# Substitutions in a minibinder against a bacterial DUF3768 domain-containing protein

The target is a bacterial DUF3768 domain-containing protein.

Target sequence: MTNTKAARIAELNDQFRRSGQGGRIFLTRGIMSLPSYQMLKVIDAVRSFEAFTPDNDPHGEHDFGSFVQDGKKIFWKIDYYQPNIDGELDIDGLGSEDPSDPEQTIRALTIMLAEEY

Starting binder sequence: SMKEAVERITKKAKEHYEEVEVEYFIPDFGKPKVRVKVKPYGPEPDWNIVDTLILIVQDVIGGSANDLVELKKDN

Predicted structure:
């Protein structure tokens, strides 16, 4: 196993999470039901999240995190999908066989309340 | 109604973006989603676009039963 692949995946995940570019962003009903100012603070906390540790991120891929915002526990995660025949995300479709290769991977960032996980 | 929500989101997003495409769909496994694709008039950070669209969608359907919103910047 090489740490280079995990480091590349983490780099791609960090670039997507920080910029919002190159993937798809999903918000759950719980997030969309927050007052606007709380929702925007949650999103800002996700884009600026850096609190990875060996305990919460044992593979070093930076693909999941949790935090508390305004008394609510928030989860975010990045999943990897194969593009469908049209180059689009099929949420019911197959996962990417190589998340370190952005040419065959669509990243999907989901932000949710912990109870929605 | 879904049709009314799509029309309202489209109208509001067109105040900000050159092209707007709004779709309501139900995947085979999961809950209904609203997909919003936009083409900005010029270069713009992707999170600025996401922030704008999230607020528009929340204003229209934030109290509705939609469970997940997919936001996408069109190339």
């Amino acid at each position: 196993m090489t740490n280079t692949k995990a480091a590349r995946i983490a780099e791609l995940n960090d670039q997507f999470r920080r910029s919002g570019q190159g993937g798809r962003i999903f918000l759950t009903r719980g997030i969309m039901s927050l007052p606007s100012y709380q929702m925007l603070k949650v999103i800002d906390a996700v884009r600026s999240f850096e609190a990875f540790t060996p305990d919460n991120d044992p593979h070093g891929e930076h693909d999941f995190g949790s935090f508390v915002q305004d008394g609510k526990k928030i989860f975010w995660k990045i999943d990897y999908y194969q593009p469908n025949i049209d180059g689009e995300l099929d949420i019911d479709g197959l996962g990417s066989e190589d998340p370190s290769d952005p040419e065959q991977t669509i990243r999907a960032l989901t932000i949710m309340l912990a109870e929605e996980y | 109604s879904m049709k009314e929500a799509v029309e309202r989101i489209t109208k509001k997003a067109k105040e900000h973006y050159e092209e707007v495409e709004v779709e309501y769909f139900i995947p085979d496994f999961g809950k209904p989603k609203v997909r919003v694709k936009v083409k900005p008039y010029g270069p713009e950070p992707d999170w600025n676009i996401v922030d704008t669209l999230i607020l528009i969608v929340q204003d229209v359907i934030g109290g509705s039963a939609n469970d997940l919103v997919e936001l996408k910047k069109d190339n």

All structures and binding effects described here are computed, and none has been measured.

## The second helix and nearby loops

The first step applies Asp28Tyr/Trp47Glu to the starting design, which is the initial parent, meaning the best design so far. Binder Asp28 forms a backbone hydrogen bond to target Asp92, close to its like charge. Binder Trp47 lies against target Ser19, Gly20, Ile25, Ile43, Arg47 and Leu109 and hydrogen-bonds to the backbone of Arg17 and Arg18. Computed binding goes down sharply, and the variant cannot be reliably placed. Putting a charge in a largely nonpolar pocket is the likely cause, although the two substitutions are not separated.

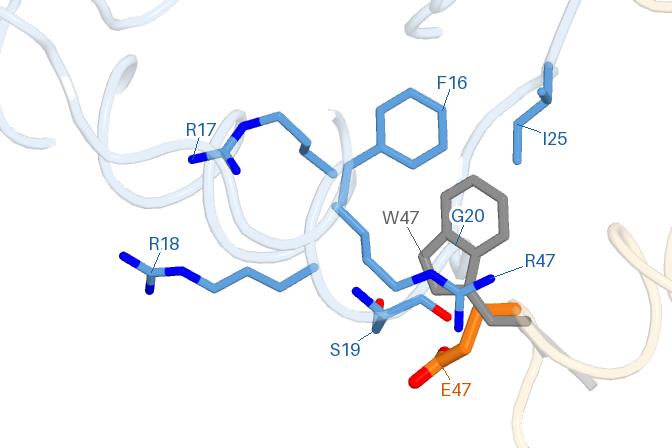
Trp47Glu laid onto the parent's pose, with the old side chain gray, the new one orange, and target residues including Arg17, Arg18, Ile25 and Arg47 blue. These views use one predicted model apiece and draw its polar contacts as dashes; only those that persist from model to model count as bonds in the text.

Gly62Ser alters a binder loop residue that only grazes target Met32. The substitution is predicted to impair binding. No dependable pose emerges, and so slight a contact does not explain the loss; the loop may need a backbone conformation that glycine adopts more easily.

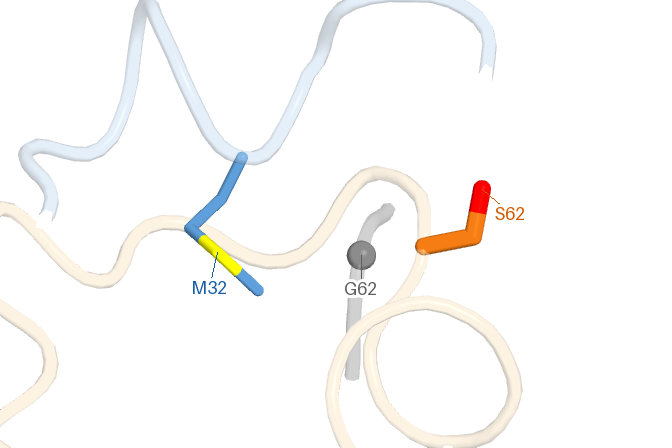
Gly62Ser beside target Met32.

Asp46Met changes a residue of the binder's second helix that rests on target Gly20 and Gln21 and hydrogen-bonds to the Gln21 backbone. The result is a large predicted gain, and the variant becomes the parent. Methionine gives up the hydrogen bond and touches target Gly20 and Ile25, while binder Pro27 and Asp28 lose their contacts with target Ile91 and Asp92. A nonpolar chain probably costs less to bury here than a carboxylate, which must shed its water.

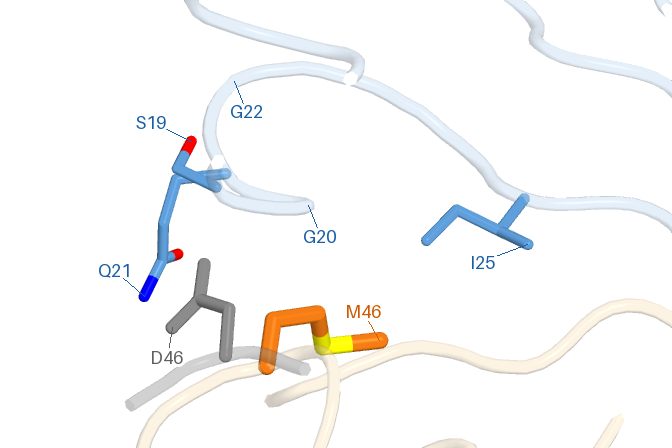
Asp46Met with target Gly20, Gln21 and Ile25.

Val57Phe/Gln58Ala lies farther along the helix. Binder Val57 touches target Met32, while Gln58 hydrogen-bonds to the backbone of target Met32 and Leu34 and lies against Ser36 and Met39. The calculation strongly disfavors the pair. Phenylalanine still meets Met32, but alanine only brushes Ser36, and the contacts of binder Ile54 and Leu55 shift. Losing both the hydrogen bonds and the packing of glutamine plausibly accounts for much of the effect.

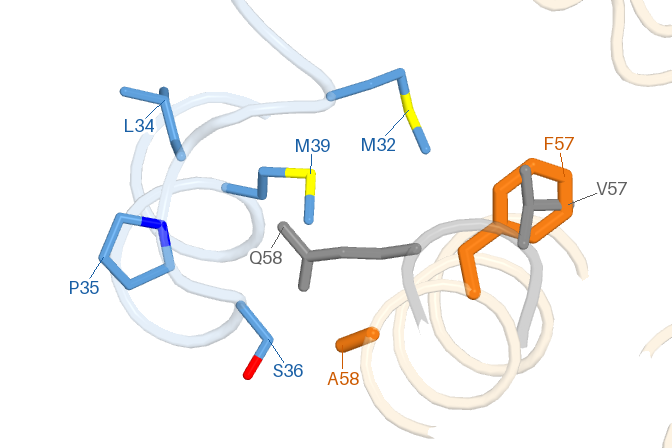
Val57Phe/Gln58Ala with target Met32, Leu34, Ser36 and Met39.

In Asp28Lys/Ile54Ala, the binder's aspartate by now has no persistent partner, whereas its isoleucine touches target Leu27, Met32, Met39 and Ile43. Computed binding goes up, and both substitutions join Met46 in the parent. Lys28 lies against target Asp92 and makes a backbone hydrogen bond to it, and Ala54 retains only Met39. Binder Pro27 and Lys33 gain contact with target Ile91, as does binder Val50 with target Ile25. A positive charge near Asp92 may help, or the smaller side chain may let the helix settle; this step cannot distinguish the two.

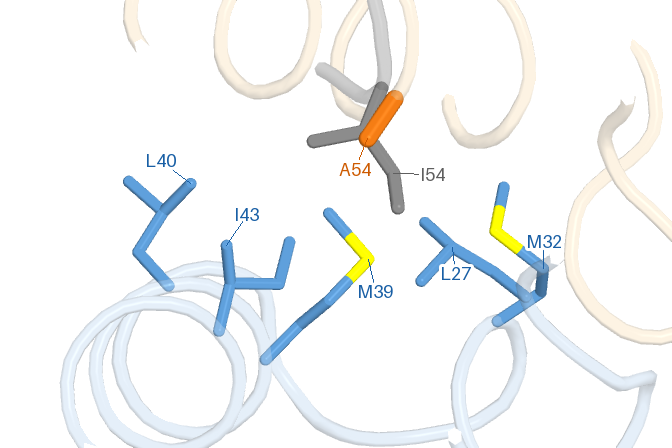
Ile54Ala among target Leu27, Met32, Met39, Leu40 and Ile43.

Val57Tyr enlarges the binder side chain resting on target Met32. Computed binding is essentially unchanged, and the parent stays. Tyrosine keeps that contact, and binder Gly63 gains a backbone hydrogen bond to target Ser33. Because an aromatic ring is tolerated here, the earlier loss with Val57Phe/Gln58Ala more probably arises at position 58.

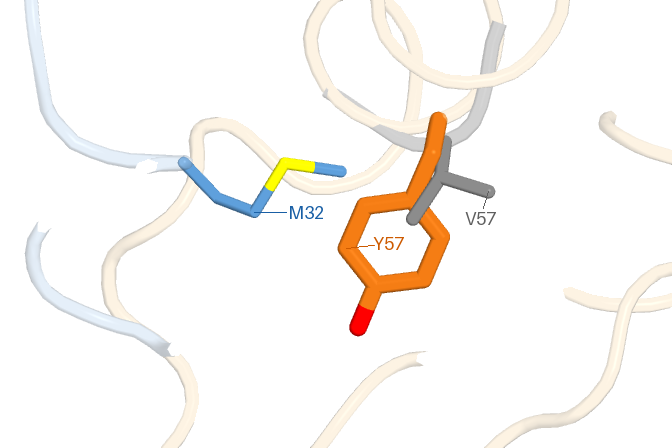
Val57Tyr against target Met32.

Gln58Ile/Gly63Thr replaces the binder glutamine, which here hydrogen-bonds to target Ser36 as well as the Met32 and Leu34 backbone, and a loop glycine that skims target Arg29, Met32 and Ser33. A large predicted loss follows. Ile58 touches Met32 and Met39 without hydrogen bonds, while Thr63 meets Ser33 and forms a backbone hydrogen bond to Arg29. The missing glutamine bonds may matter, and both new residues are β-branched, which could strain the helix or the loop.

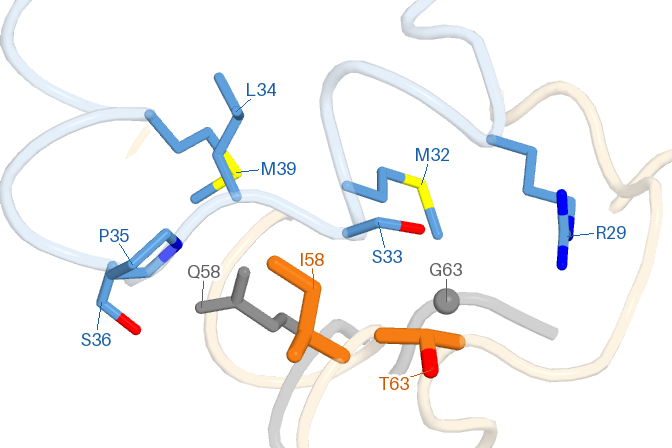
Gln58Ile/Gly63Thr with target Arg29, Met32, Ser33, Leu34, Ser36 and Met39.

Gln58Leu/Asp67Trp removes the same glutamine along with an aspartate in the binder's third strand that lightly touches target Leu27 and Thr28. The calculation finds little difference, so neither is kept. Leu58 lies against target Ser36 and Met39, and new backbone hydrogen bonds join binder Trp67 to target Arg29 and binder Gly63 to target Met32. Glutamine is thus replaceable in at least one setting: leucine may fit the helix better than isoleucine, or a gain at position 67 may offset a loss at 58.

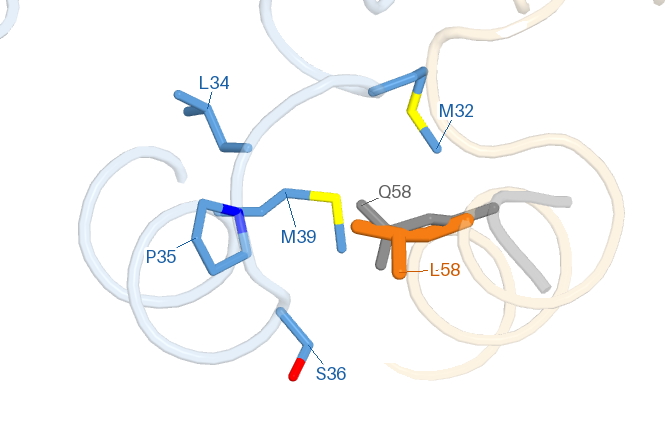
Gln58Leu with target Met32, Leu34, Ser36 and Met39.

## The helix face and its surroundings

Trp47Asp changes only the binder tryptophan that sits among target Ile25, Ile43, Arg47 and Leu109 and bonds to the Arg17 and Arg18 backbone. It is predicted to impair binding severely, and the calculation settles on no trustworthy arrangement of the complex. A short, charged side chain presumably can neither fill the pocket nor replace the indole as a hydrogen-bond donor. The same reasoning fits the glutamate of the first step.

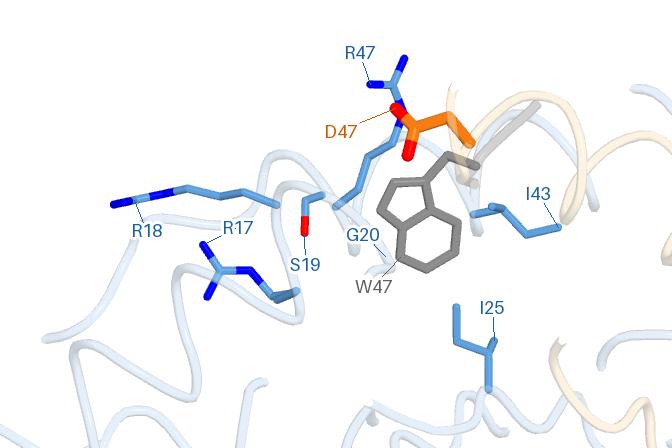
Trp47Asp laid onto the parent's pose, with target Arg17, Arg18, Ile25, Ile43 and Arg47.

Asp51Thr/Ala54Tyr alters two binder helix residues that touch target Leu40 and Met39, respectively. Computed binding drops steeply. Thr51 nevertheless reaches target Leu40 and Ile43, and Tyr54 contacts target Phe26, Leu27 and Met32 while hydrogen-bonding to the backbone of Ile25 and Leu27. These added contacts do not explain the loss. One possibility is that tyrosine crowds the target strand edge where the binder's third strand pairs.

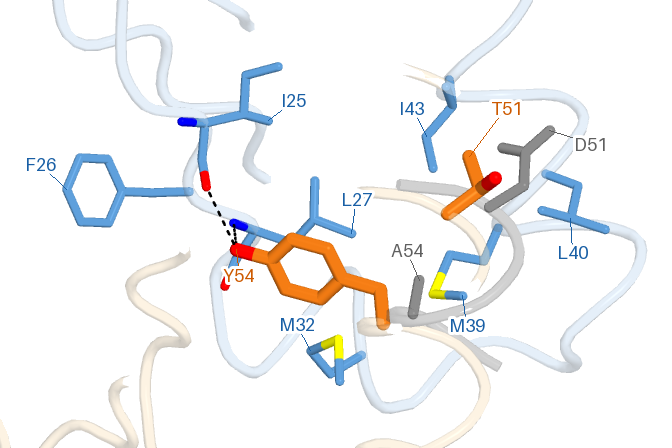
Asp51Thr/Ala54Tyr with target Ile25, Phe26, Leu27, Met32, Leu40 and Ile43.

Asn66Gln lengthens a residue of the binder's third strand that is in marginal contact with target Arg29. The predicted effect is neutral, and the parent is retained. Glutamine only skirts target Thr28 and Arg29, suggesting that the longer amide finds no useful partner.

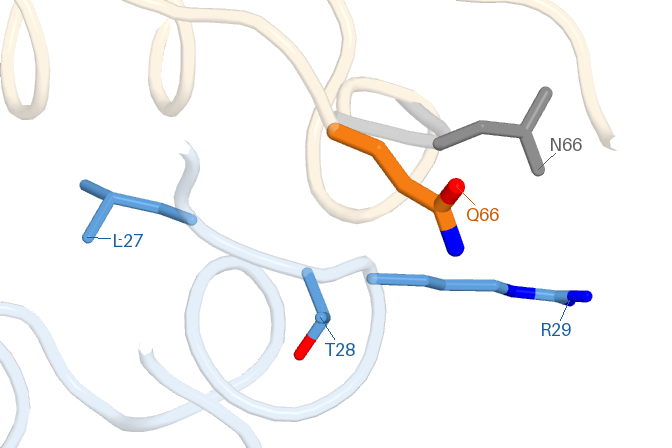
Asn66Gln, with the parent laid onto the new pose, near target Leu27, Thr28 and Arg29.

Lys31Arg/Ala54Gly exchanges a binder loop lysine near the like charge of target Arg29 and removes the methyl group that touches target Met39. Computed binding holds level, and the pair is not carried forward. Arg31 has no lasting contact, and Gly54 makes only glancing ones with target Leu27, Met32 and Met39. Side-chain packing at position 54 seems to contribute little, consistent with the earlier acceptance of alanine.

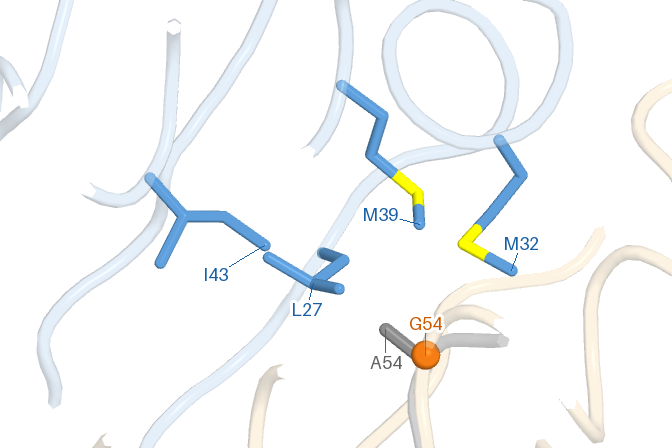
Ala54Gly with target Leu27, Met32, Met39 and Ile43.

Asp51Pro/Gln58Asp replaces the binder aspartate beside target Leu40 and the glutamine bonded to target Met32, Leu34 and Ser36. The predicted loss is large. Pro51 touches target Leu40 and Ile43, but Asp58 scarcely reaches target Met32 and Ser33. Binder Leu55 also leaves target Met39 and Leu40, and binder Trp47 loses its bond to target Arg18. Proline may distort the helix, and the aspartate side chain cannot donate hydrogen bonds as glutamine does; either could be responsible.

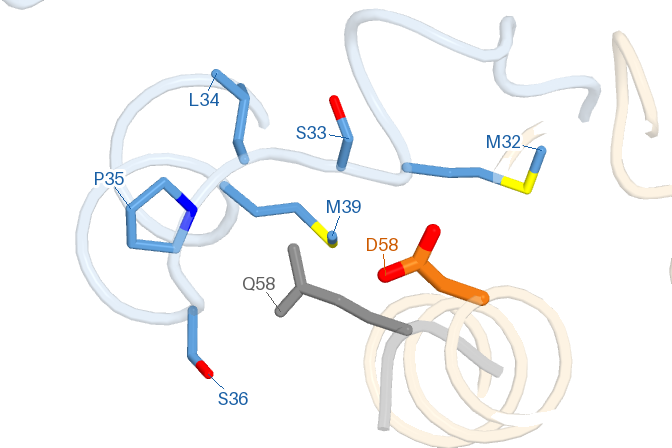
Gln58Asp with target Met32, Ser33, Leu34, Ser36 and Met39.

## The loops, third strand and helix end

Pro27Thr/Glu44His involves two binder loop residues, a proline against target Ile91 and a glutamate with no regular partner. The calculation neither favors nor disfavors it, so the parent stands. Neither new residue holds a contact, and the hydrogen bonds from binder Lys28 to target Asp92 and binder Gln58 to target Ser36 disappear. These interactions appear to be of modest importance.

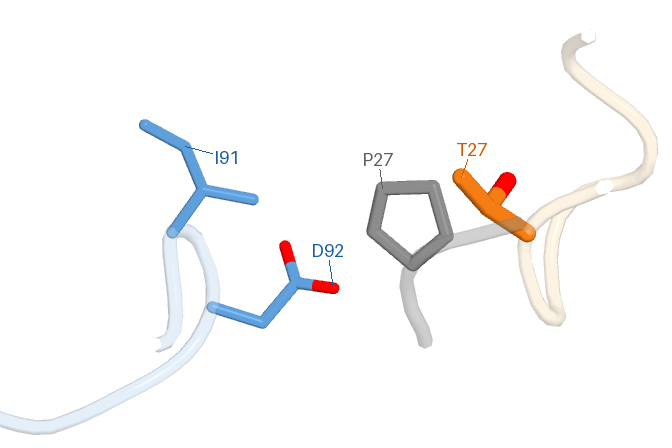
Pro27Thr near target Ile91 and Asp92.

Ser64Lys/Asp67Leu falls in the binder's third strand, where the serine has no stable contact and the aspartate just reaches target Leu27 and Thr28. The pair is predicted to improve binding and becomes part of the parent. Leu67 makes a backbone-to-backbone hydrogen bond with target Leu27 and nestles against Leu27 and Met32, while Lys64 only grazes target Arg29. Elsewhere, binder Lys37 gains a salt bridge with target Glu88, and binder Phe25 meets target Ile91. Leucine covering a nonpolar patch is the likeliest explanation, though it is not tested alone.

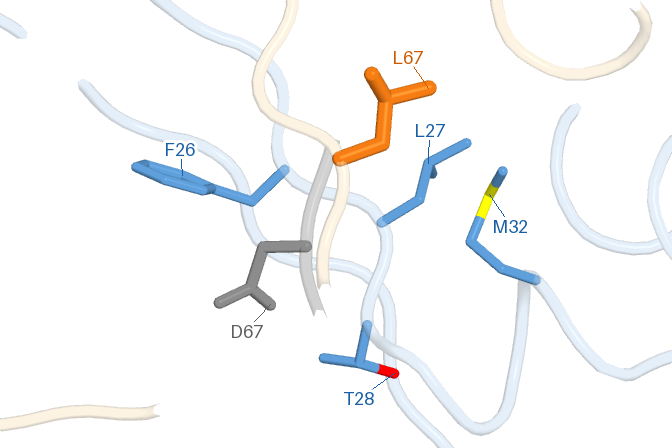
Asp67Leu with target Phe26, Leu27, Thr28 and Met32.

Arg8Leu/Phe29Lys changes an arginine in the binder's first helix, without sustained target contact, and a loop phenylalanine whose backbone bonds to target Asp92. Computed binding stays about the same, and neither is adopted. Leu8 also finds no partner, Lys29 only brushes Asp92, and binder Lys73 loses contact with target Glu88. Another positive charge in this loop apparently adds little.

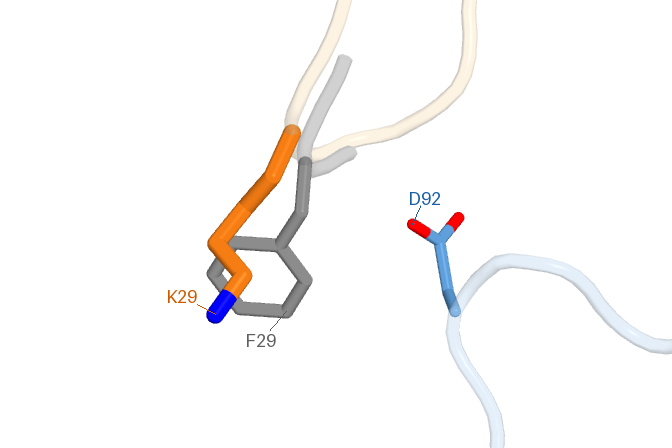
Phe29Lys beside target Asp92.

Leu55Met/Gln58Tyr replaces the binder leucine lying on target Met39 and Leu40 and the glutamine bonded to the backbone of target Met32 and Leu34. Computed binding goes down. Met55 keeps no consistent contact, Tyr58 touches only Met32, and binder Ala54 parts from Met39. The helix seems to lose its fit against this surface, through either substitution or both.

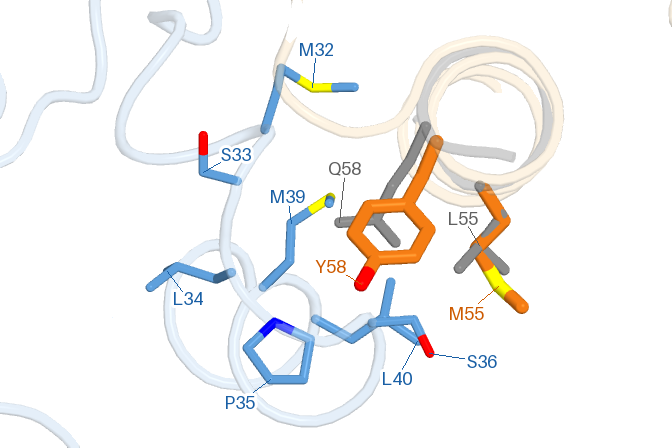
Leu55Met/Gln58Tyr with target Met32, Leu34, Ser36, Met39 and Leu40.

Pro27Thr/Lys73Pro alters the binder proline, now only lightly touching target Ile91 and Asp92, and a lysine near the binder's C-terminus that rests on target Glu88. No appreciable change in binding is predicted, and the parent remains. Thr27 skims Ile91, and Pro73 has no lasting partner. Binder Lys28 and Phe29 lose their backbone bonds to Asp92, while binder Pro32 and Lys64 gain contacts with target Arg29, so these peripheral interactions may compensate for one another.

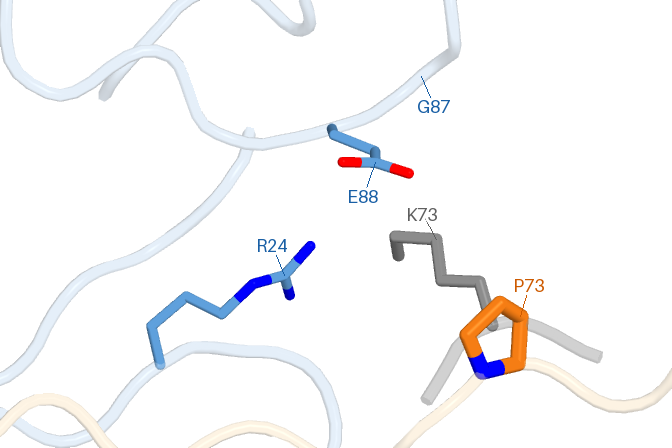
Lys73Pro with target Arg24, Gly87 and Glu88.

## The interface as a whole

The best design carries Asp28Lys/Asp46Met/Ile54Ala/Ser64Lys/Asp67Leu. Its computed binding is far better than that of the starting design, and its interface is predicted with confidence.

Final binder sequence: SMKEAVERITKKAKEHYEEVEVEYFIPKFGKPKVRVKVKPYGPEPMWNIVDTLALIVQDVIGGKANLLVELKKDN

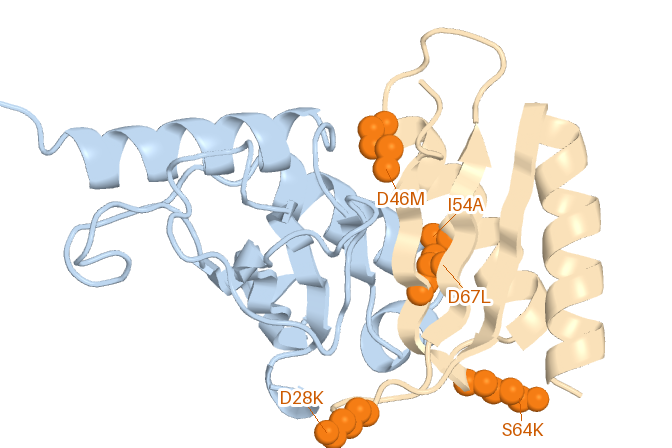
The final complex, with the target pale blue, the binder pale orange and the side chains that differ from the start as orange spheres.

The predictions favor a binder that lays a helix across the target's nonpolar surface and pairs a strand with the backbone of target Ile25 and Leu27. On the helix, they favor tryptophan at position 47, in the pocket lined by target Ile25, Ile43, Arg47 and Leu109, and methionine over aspartate at 46, the only gain traced to a single substitution. Evidence from paired substitutions supports a small residue at 54, leucine at 55 and glutamine at 58, where it bonds to the backbone of target Met32 and Leu34. Leucine is the only replacement at 58 seen without a predicted loss, whereas position 57 accepts valine or tyrosine.

On the binder strand, the calculation favors leucine at 67 against target Leu27 and Met32, introduced together with lysine at 64. Lysine at 28, introduced with Ala54, plausibly suits target Asp92, while the changes at binder positions 27, 29, 31, 66 and 73 make little predicted difference in the variants examined.

The predictions argue most directly against an acidic residue at binder position 47 and serine in place of Gly62. With less certainty about the individual causes, they also disfavor variants carrying threonine or proline at 51, tyrosine at 54, methionine at 55, threonine at 63, or alanine, isoleucine, aspartate or tyrosine at 58, even where these add contacts.